The target is 2,4-dihydroxyhept-2-ene-1,7-dioic acid aldolase from Betaproteobacteria, or possibly one domain of it, and the binder is an antibody Fv.

Target sequence: MPVSQYPQHSSVTLPNADKVLYKLSKHFALKVPVEFDDSNSRVQFPAGNCEIQREGDLLRLQCSADSKEKLAQVIRIVDHHLALMARNPELRISWTDA

Starting design: VH: EVQLQESGPSLVKPSQTLSLTCSVTGDSITSNYWSWIRKFPGNKLEYMGYISISGSTVYHPSLKSRISITRDTSKNQYYLQLNSVTTEDTATYYCARIWGQYWGQGTSVTVSS VL: DIVLTQSPATLSVTPGDSVSLSCRASQSIRILLHWYQQKSHESPRLLIKYASTLLSGIPSRFSGSGSGTDFTLSINSVETEDFGMYFCQQLKSRTRTFGGGTKLEIK

Modelled complex:
């Protein structure tokens, strides 16, 4: 039986996005499998995965999981840590499923 | 397990286009980033570029005018085209998954008259 | 345009010796450096990712250290299967440049 994947996407422009992506990737790498460089990060959470691509100060995020509940968990983790690494507790980003 | 295998000609004439294929098993071509690297005589490695999950490409600036990396998701393959080759393009060509853990065995290409 | 300078170019040792291979970057690359081994007629083999993280299946006699511009690959008690080429690679810029390599050879 094929496993259904539920994707969501977002983008955000952040000051010092290169440092934010680096800190985010390095932090997650302490806990879960991460492959990253200065412009790309692939994070494998227990609940799902997230791909992040940086172009200058723009981050494009693509997360997916095999259920909507698991996807919500992934997004919550990513939202929380992105705000933390950007040192902006008011950070809000919008996610779309298409 | 993930496996990559290069295929293509071992001899190409100057000014022609070098075309190589990488066949991937054990992973989906659309689930990762895929790269081409070459090793010159004298053991110098050059990272040529990659194709991302979205299909966008990043190329080494010195090759940007003559390189193309493409993929065919139905065949689970990705490709290198290098136009207008010279003898300086003589090298062993590797396909690899971008993060460095999985490489093909390499294919030797000689550019000669 | 990040240049990686590896030294020495050649290192001749006897099995059992401990060695250090240097990779120096022309600008800070934080920890974004991988180390590879390549033996004759083989593909490069990733040994160390992100300066210091040893890949699964790589012998514990290999270790990596450094951050910023100065990086070291250490081999504690070289074994006969360790002879070959060693390359560093930076992942800071999209060029993902390799160093020129160090040849580890038997004395």
């Amino acid at each position: 039986m094929p496993v259904s994947q539920y994707p969501q996407h977002s983008s955000v422009t952040l000051p010092n996005a290169d440092k934010v992506l680096y800190k985010l990737s390095k932090h997650f790498a302490l806990k879960v499998p991460v492959e990253f460089d200065d412009s790309n990060s692939r994070v494998q959470f227990p609940a799902g995965n997230c791909e992040i691509q940086r172009e200058g100060d723009l981050l494009r995020l693509q997360c997916s999981a095999d259920s909507k509940e698991k996807l919500a968990q992934v997004i919550r983790i990513v939202d929380h840590h992105l705000a933390l690494m950007a040192r902006n507790p008011e950070l809000r980003i919008s996610w779309t499923d298409a | 397990e993930v496996q990559l295998q290069e295929s293509g000609p071992s001899l190409v004439k100057p000014s022609q286009t070098l075309s190589l294929t990488c066949s991937v098993t054990g992973d989906s071509i659309t689930s990762n980033y895929w790269s081409w690297i070459r090793k010159f005589p004298g053991n110098k490695l050059e990272y040529m570029g990659y194709i991302s999950i979205s299909g966008s490409t990043v190329y080494h600036p010195s090759l940007k005018s003559r390189i193309s990396i493409t993929r065919d998701t139905s065949k689970n393959q990705y490709y290198l085209q290098l136009n207008s080759v010279t003898t300086e393009d003589t090298a062993t060509y590797y396909c690899a998954r971008i993060w460095g853990q999985y490489w093909g065995q390499g294919t030797s290409v000689t550019v000669s008259s | 345009d990040i240049v990686l300078t590896q030294s020495p170019a050649t290192l001749s040792v006897t099995p059992g010796d401990s060695v250090s291979l240097s990779c120096r970057a022309s600008q800070s690359i934080r920890i974004l450096l991988h180390w590879y081994q390549q033996k004759s007629h083989e593909s490069p083999r990733l040994l160390i990712k992100y300066a210091s993280t040893l890949l699964s299946g790589i012998p514990s006699r290999f270790s990596g250290s450094g951050s910023g511009t100065d990086f070291t690959l250490s081999i504690n008690s070289v074994e006969t299967e360790d002879f070959g080429m060693y390359f560093c690679q930076q992942l800071k810029s999209r060029t993902r440049t390799f160093g020129g390599g160090t040849k580890l050879e038997i004395k």

The site combines helical residues D18, K19, Y22 and K26, strand residues V34, E35, F36, D37, N40 and R42, and loop residues D38 and S39. Numbering is sequential along each chain. Binder residues are marked VH or VL, and unmarked residues belong to the target. All structures and binding outcomes here are computed predictions, and none has been tested by experiment.

The starting design is the first running best, and a variant's changes carry forward only if it takes over that role.

Q: Rate VH S52T with VL S93G and VL R94S for predicted binding: helps, hurts, or neutral?

A: Neutral. VH 52 only grazes Q53 as serine or threonine, and VL 93 makes no lasting contact either way. Serine at VL 94 gives up the arginine's hydrogen bond to the R54 backbone, which suggests that this peripheral bond is dispensable. The starting design stays.

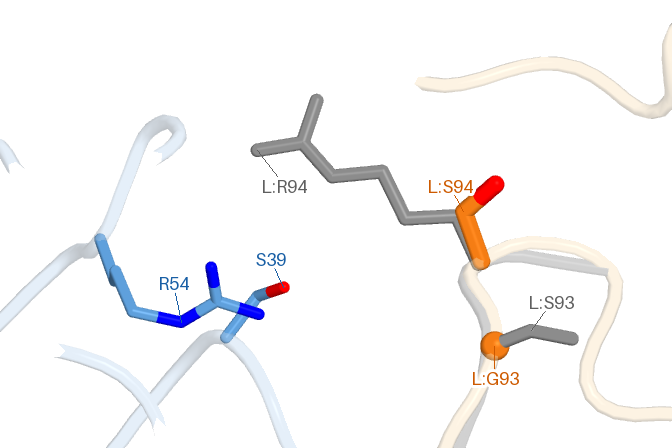
VL R94S and VL S93G with S39 and R54, showing old side chains in gray, new ones in orange and target residues in blue. The close-ups each come from a single predicted structure, whose polar contacts are dashed; the text counts only contacts that most of the models share.

Q: In your opinion, do VH Y50L, VH I53K and VL L32E push predicted affinity up or down?

A: Down, by a lot, and the variant has no reliable pose. In the running best, VH Y50 brushes N40, VH I53 rests on E51, and VL L32 packs against Y22, F36, D37 and D38. A glutamate amid those rings and carboxylates is the likeliest problem, though it is not tested alone.

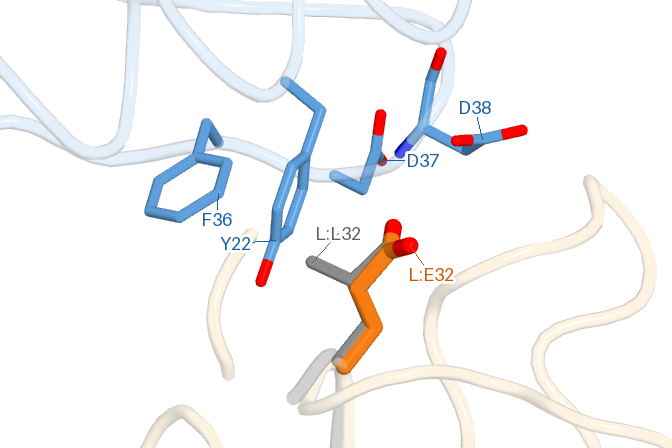
VL L32E, overlaid on the earlier pose, with Y22, F36, D37 and D38.

Q: True or false: compared with the running best, VH Y33K, VL L32M and VL L91G alter predicted binding very little.

A: False; predicted binding improves. VH K33 loses the tyrosine's hydrogen bonds to N40 and Q53, while the flexible VL M32 keeps Y22, F36 and D37 but releases D38. Glycine at VL 91 gives up the leucine's packing on D37, and the backbone hydrogen bond with D38 passes from VL 91 to VL K92. Removing bulk may let CDR-L3 settle better, but this variant cannot apportion credit. All three changes enter the running best.

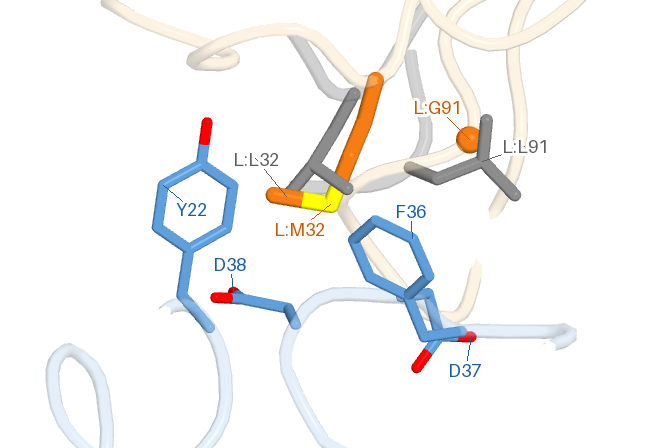
VL L32M and VL L91G with Y22, F36, D37 and D38.

Q: Do VH N32D, VL Y50V and VL S93I help predicted binding, hurt it, or leave it alone?

A: They hurt it badly, leaving no dependable pose. Beforehand, VH N32 hydrogen-bonds to R42, VL S93 skims D38, and VL Y50 both packs on F36 and hydrogen-bonds to its backbone. Valine has neither the ring nor the hydroxyl for that job, a plausible cause among the three.

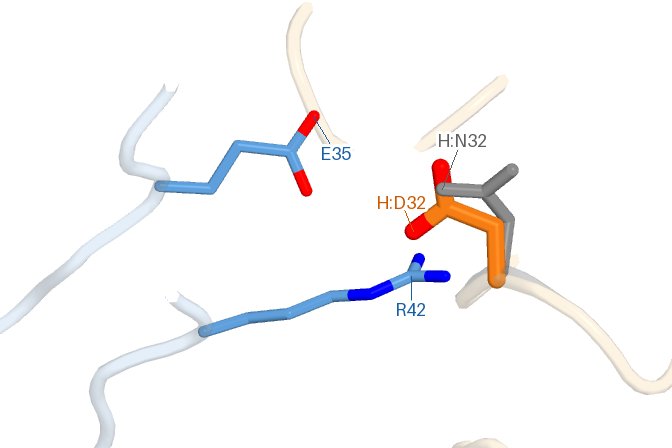
VH N32D, overlaid on the earlier pose, with E35 and R42.

Q: Which way do you think VH N32K, VH I53N and VL R30F move predicted affinity?

A: Sharply down, with no trustworthy pose. VL R30 normally forms a salt bridge with D18 and lies against Y22, and phenylalanine cannot supply the charge. Lysine at VH 32 also puts a positive charge where asparagine bonds to R42. Either could matter more than replacing VH I53, which only grazes E51.

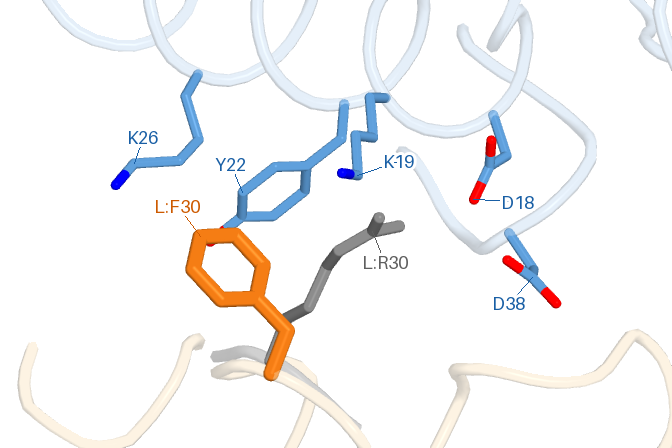
VL R30F, overlaid on the earlier pose, with D18, K19, Y22, K26 and D38.

Q: True or false: VH I53A makes little difference to predicted binding.

A: False; predicted binding improves. The faint contact with E51 disappears, as does a hydrogen bond from VH W99 to E35, so the contacts do not explain the gain. Perhaps a bulky hydrophobe is unhelpful beside a carboxylate. VH A53 joins the running best.

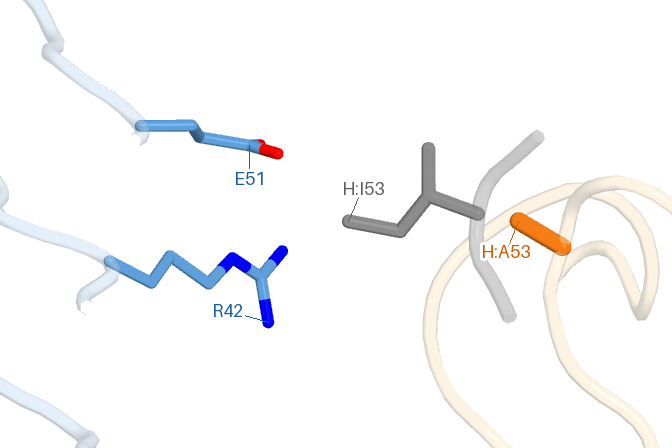
VH I53A with R42 and E51.

Q: Rate VH N32T with VL I31T for predicted binding: helps, hurts, or neutral?

A: Hurts, severely. VL I31 packs against Y22, K26 and F36, whereas the smaller, more polar threonine only brushes Y22 and K26. The VL R30 salt bridge to D18 also goes, while VH 32 stays in light contact. New hydrogen bonds from VH K33 to N40 and VH W99 to E35 apparently cannot offset the looser hold on the helix.

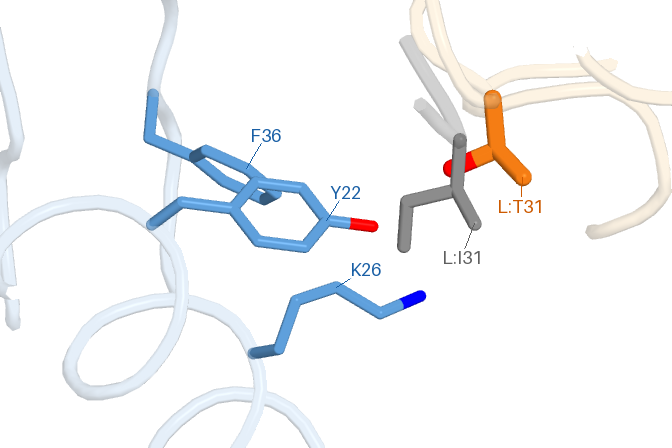
VL I31T with Y22, K26 and F36.

Q: Would you expect VL I31L, VL K92R and VL R96S to raise or lower modelled affinity?

A: Lower it greatly, and no convincing pose emerges. In the running best, VL R96 forms a salt bridge with D37 and VL K92 with D38. Arginine preserves the charge at VL 92, but serine removes it at VL 96, and leucine reshapes the side chain facing Y22, K26 and F36. The lost charge is a reasonable suspect, though not a proven one.

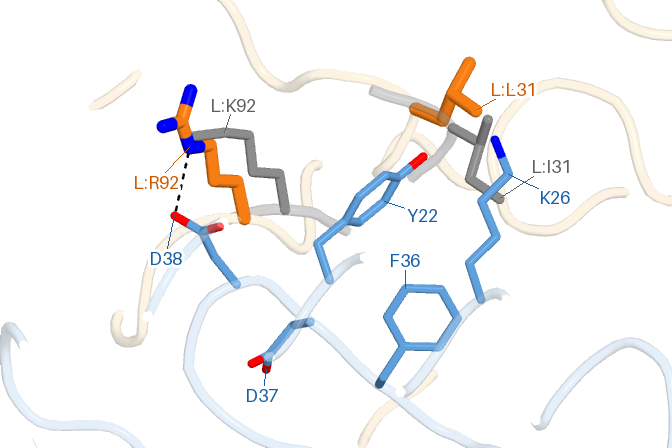
VL I31L and VL K92R with Y22, K26, F36, D37 and D38.

Q: True or false: VL R30M with VL I31W leaves predicted binding much as it is.

A: False; predicted binding deteriorates steeply, and the pose is uncertain. Methionine cannot form the arginine's salt bridge with D18, and tryptophan may be too large for the isoleucine's place among Y22, K26 and F36.

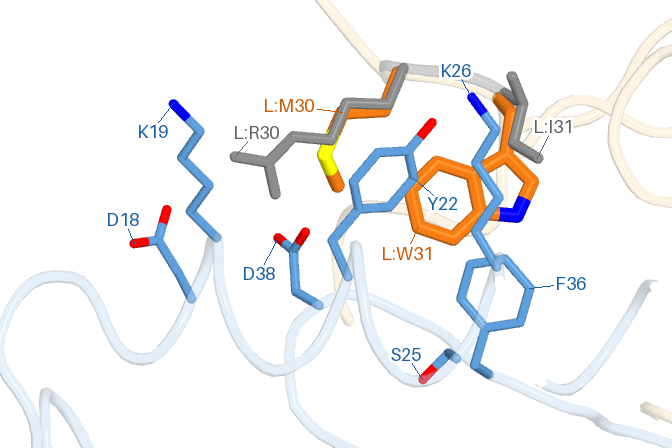
VL I31W and VL R30M, overlaid on the earlier pose, with target residues including D18, Y22, K26 and F36.

Q: Are VH N32R, VH S56G and VL M32L helpful, harmful, or neutral for predicted binding?

A: Harmful. VH R32 brings a like charge close to R42. Leucine at VL 32 keeps F36 and D37 but here misses Y22, and VL I31 loses F36. VH 56 has no lasting contact either way. Repulsion and thinner packing may together outweigh the gains, which include a salt bridge from VL R30 to D38.

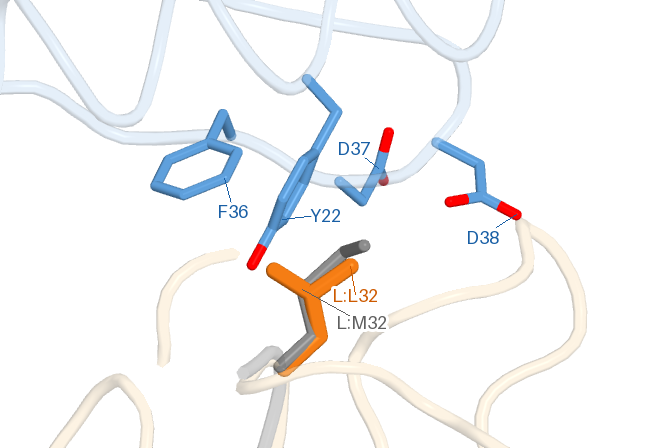
VL M32L with Y22, F36, D37 and D38.

Q: What is your view on VL I31F, VL K92R and VL S93E: predicted affinity up or down?

A: Far down. VL R92 keeps the lysine's interactions with D38, but VL F31 loses Y22, the VL R30 bridge to D18 breaks, and VL Y50 stops packing on F36. VL E93 also sets an acid near D37. A new salt bridge from VH K33 to E51 does not rescue what looks like poorer seating of VL.

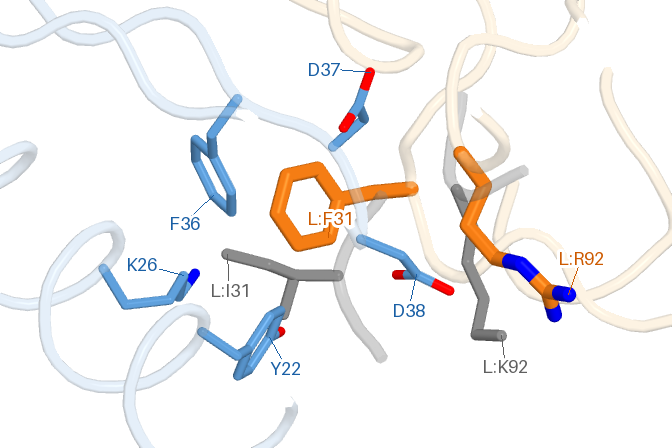
VL I31F and VL K92R with Y22, K26, F36, D37 and D38.

Q: True or false: VL I31Q with VL K92R has little effect on predicted binding.

A: False; predicted binding deteriorates greatly, and the pose moves. The polar glutamine loses Y22 and only skims K26 and F36. Because VL R92 again preserves the D38 interactions, suspicion falls mainly on VL 31, although arginine is never tested by itself.

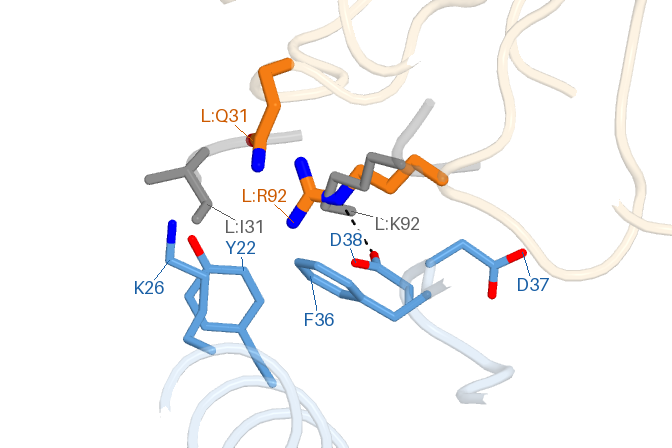
VL K92R and VL I31Q with Y22, K26, F36, D37 and D38.

Q: Rate VH N32S with VL I31T for predicted binding: helps, hurts, or neutral?

A: Hurts, heavily. The Fv shifts, VL T31 has no lasting hold on the target, and VL R30 loses D18. VH 32 trades a faint contact with R42 for one with E51. VH K33 gains a salt bridge to E51 and VH Y50 a hydrogen bond to N40, but again VH contacts seem unable to replace those of CDR-L1.

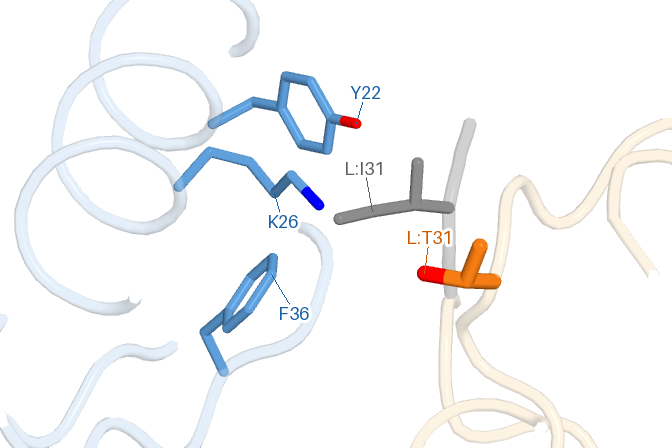
VL I31T with Y22, K26 and F36.

Q: In your judgment, does VH T30S send predicted affinity up or down?

A: Neither direction, it seems. This CDR-H1 position has no lasting target contact with either residue, so losing a methyl group probably costs nothing. The running best keeps threonine.

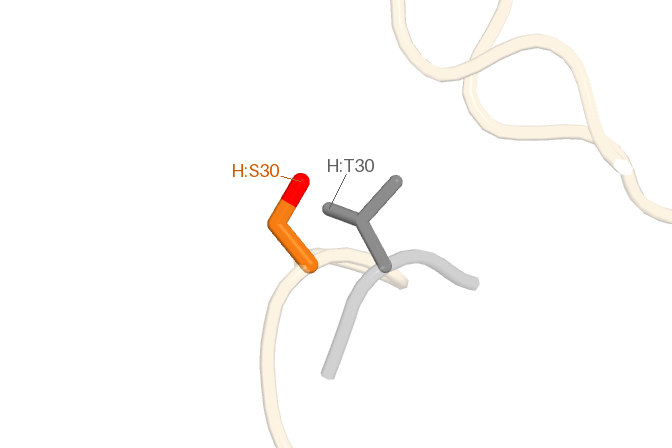
VH T30S, with no target residue near enough to draw.

Q: True or false: next to the running best, VL G91L binds about equally well in the model.

A: False; predicted binding deteriorates markedly. Leucine packs on D37 again and takes the D38 backbone hydrogen bond back from VL K92, while the VH S31 backbone regains its bond to R42. This lone reversal shows that glycine matters in the running best despite hardly touching the target, perhaps because it lets VL K92 sit closely against D38.

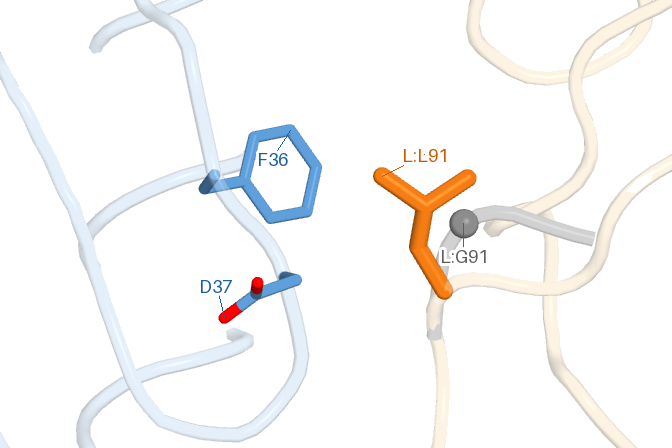
VL G91L with F36 and D37.

Q: Do VL R30Y and VL G91A help, hurt, or make no difference to predicted binding?

A: They hurt. Tyrosine still packs on Y22 but forfeits the salt bridge to D18. Alanine brushes F36 and D37 much as glycine does, and VL I31 loses F36. The missing charge, the added methyl group or both could be responsible.

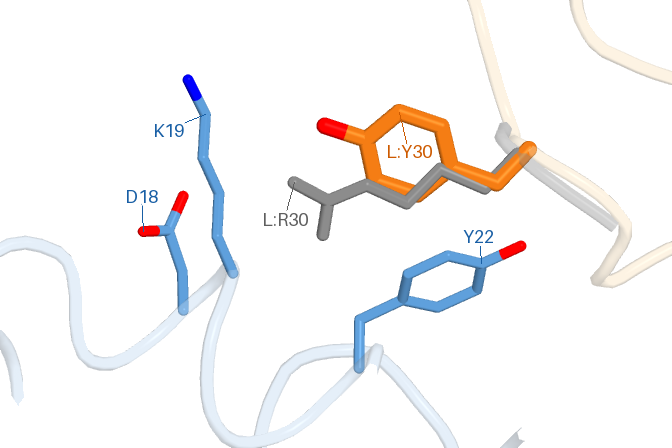
VL R30Y with D18, K19 and Y22.

Q: I'd welcome your opinion on whether VH S56G with VL R94K pushes predicted affinity up or down.

A: Up. VH 56 has no lasting contact before or after, and VL K94 merely grazes S39 where the arginine had no steady partner. The contacts therefore offer little explanation, and neither change can claim the credit alone. Both are kept.

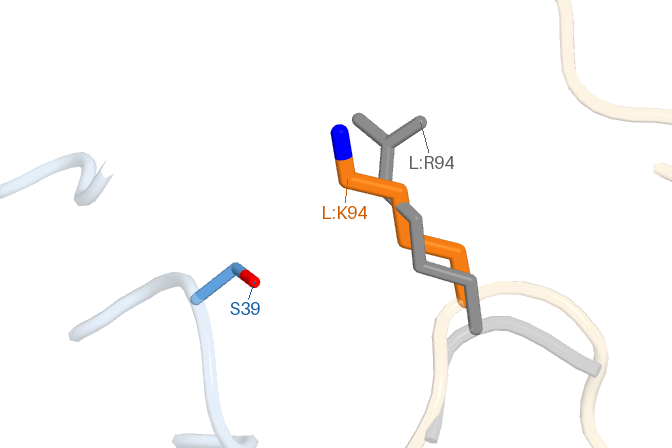
VL R94K with S39.

That variant is the best overall, with a confidently modelled interface and far better predicted binding than the start. It carries VH Y33K, VH I53A, VH S56G, VL L32M, VL L91G and VL R94K.

Final design: VH: EVQLQESGPSLVKPSQTLSLTCSVTGDSITSNKWSWIRKFPGNKLEYMGYISASGGTVYHPSLKSRISITRDTSKNQYYLQLNSVTTEDTATYYCARIWGQYWGQGTSVTVSS VL: DIVLTQSPATLSVTPGDSVSLSCRASQSIRIMLHWYQQKSHESPRLLIKYASTLLSGIPSRFSGSGSGTDFTLSINSVETEDFGMYFCQQGKSKTRTFGGGTKLEIK

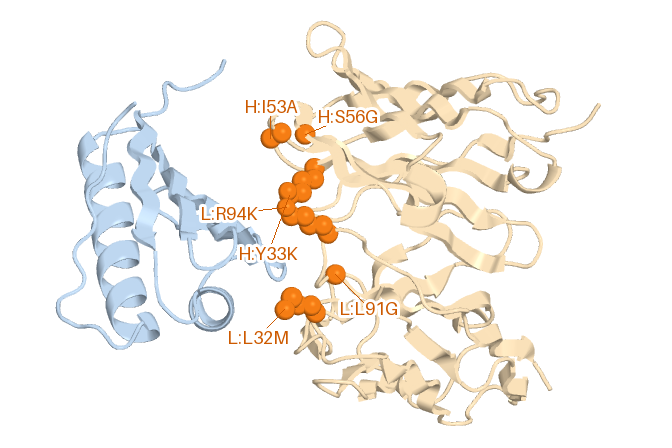
The final complex, with the target in pale blue, the binder in pale orange and side chains that differ from the start as orange spheres.

The predictions favor a binder that holds this site mainly through VL, with nonpolar packing on Y22 and F36 and positive charges facing the acids. Isoleucine at VL 31 and methionine at VL 32 supply that packing. VL Y50 adds a ring against F36 and hydrogen bonds to E35 and the F36 backbone, while VH W99 lies across E35, F36, D37 and R42. Salt bridges join VL R30 to D18, framework residue VL K49 to E35, VL R96 to D37 and VL K92 to D38.

The predictions also favor small residues at two positions, each tested alone: glycine over leucine at VL 91 and alanine over isoleucine at VH 53. They argue against replacing VL I31, removing the charge from VL 30 or VL 96, losing the VL Y50 ring, placing an acid at VL 32, or setting a positive VH 32 against R42. Those warnings come from combined changes and are less certain. Extra VH contacts with N40 or E51 are not predicted to make up for a weakened VL grip on the helix.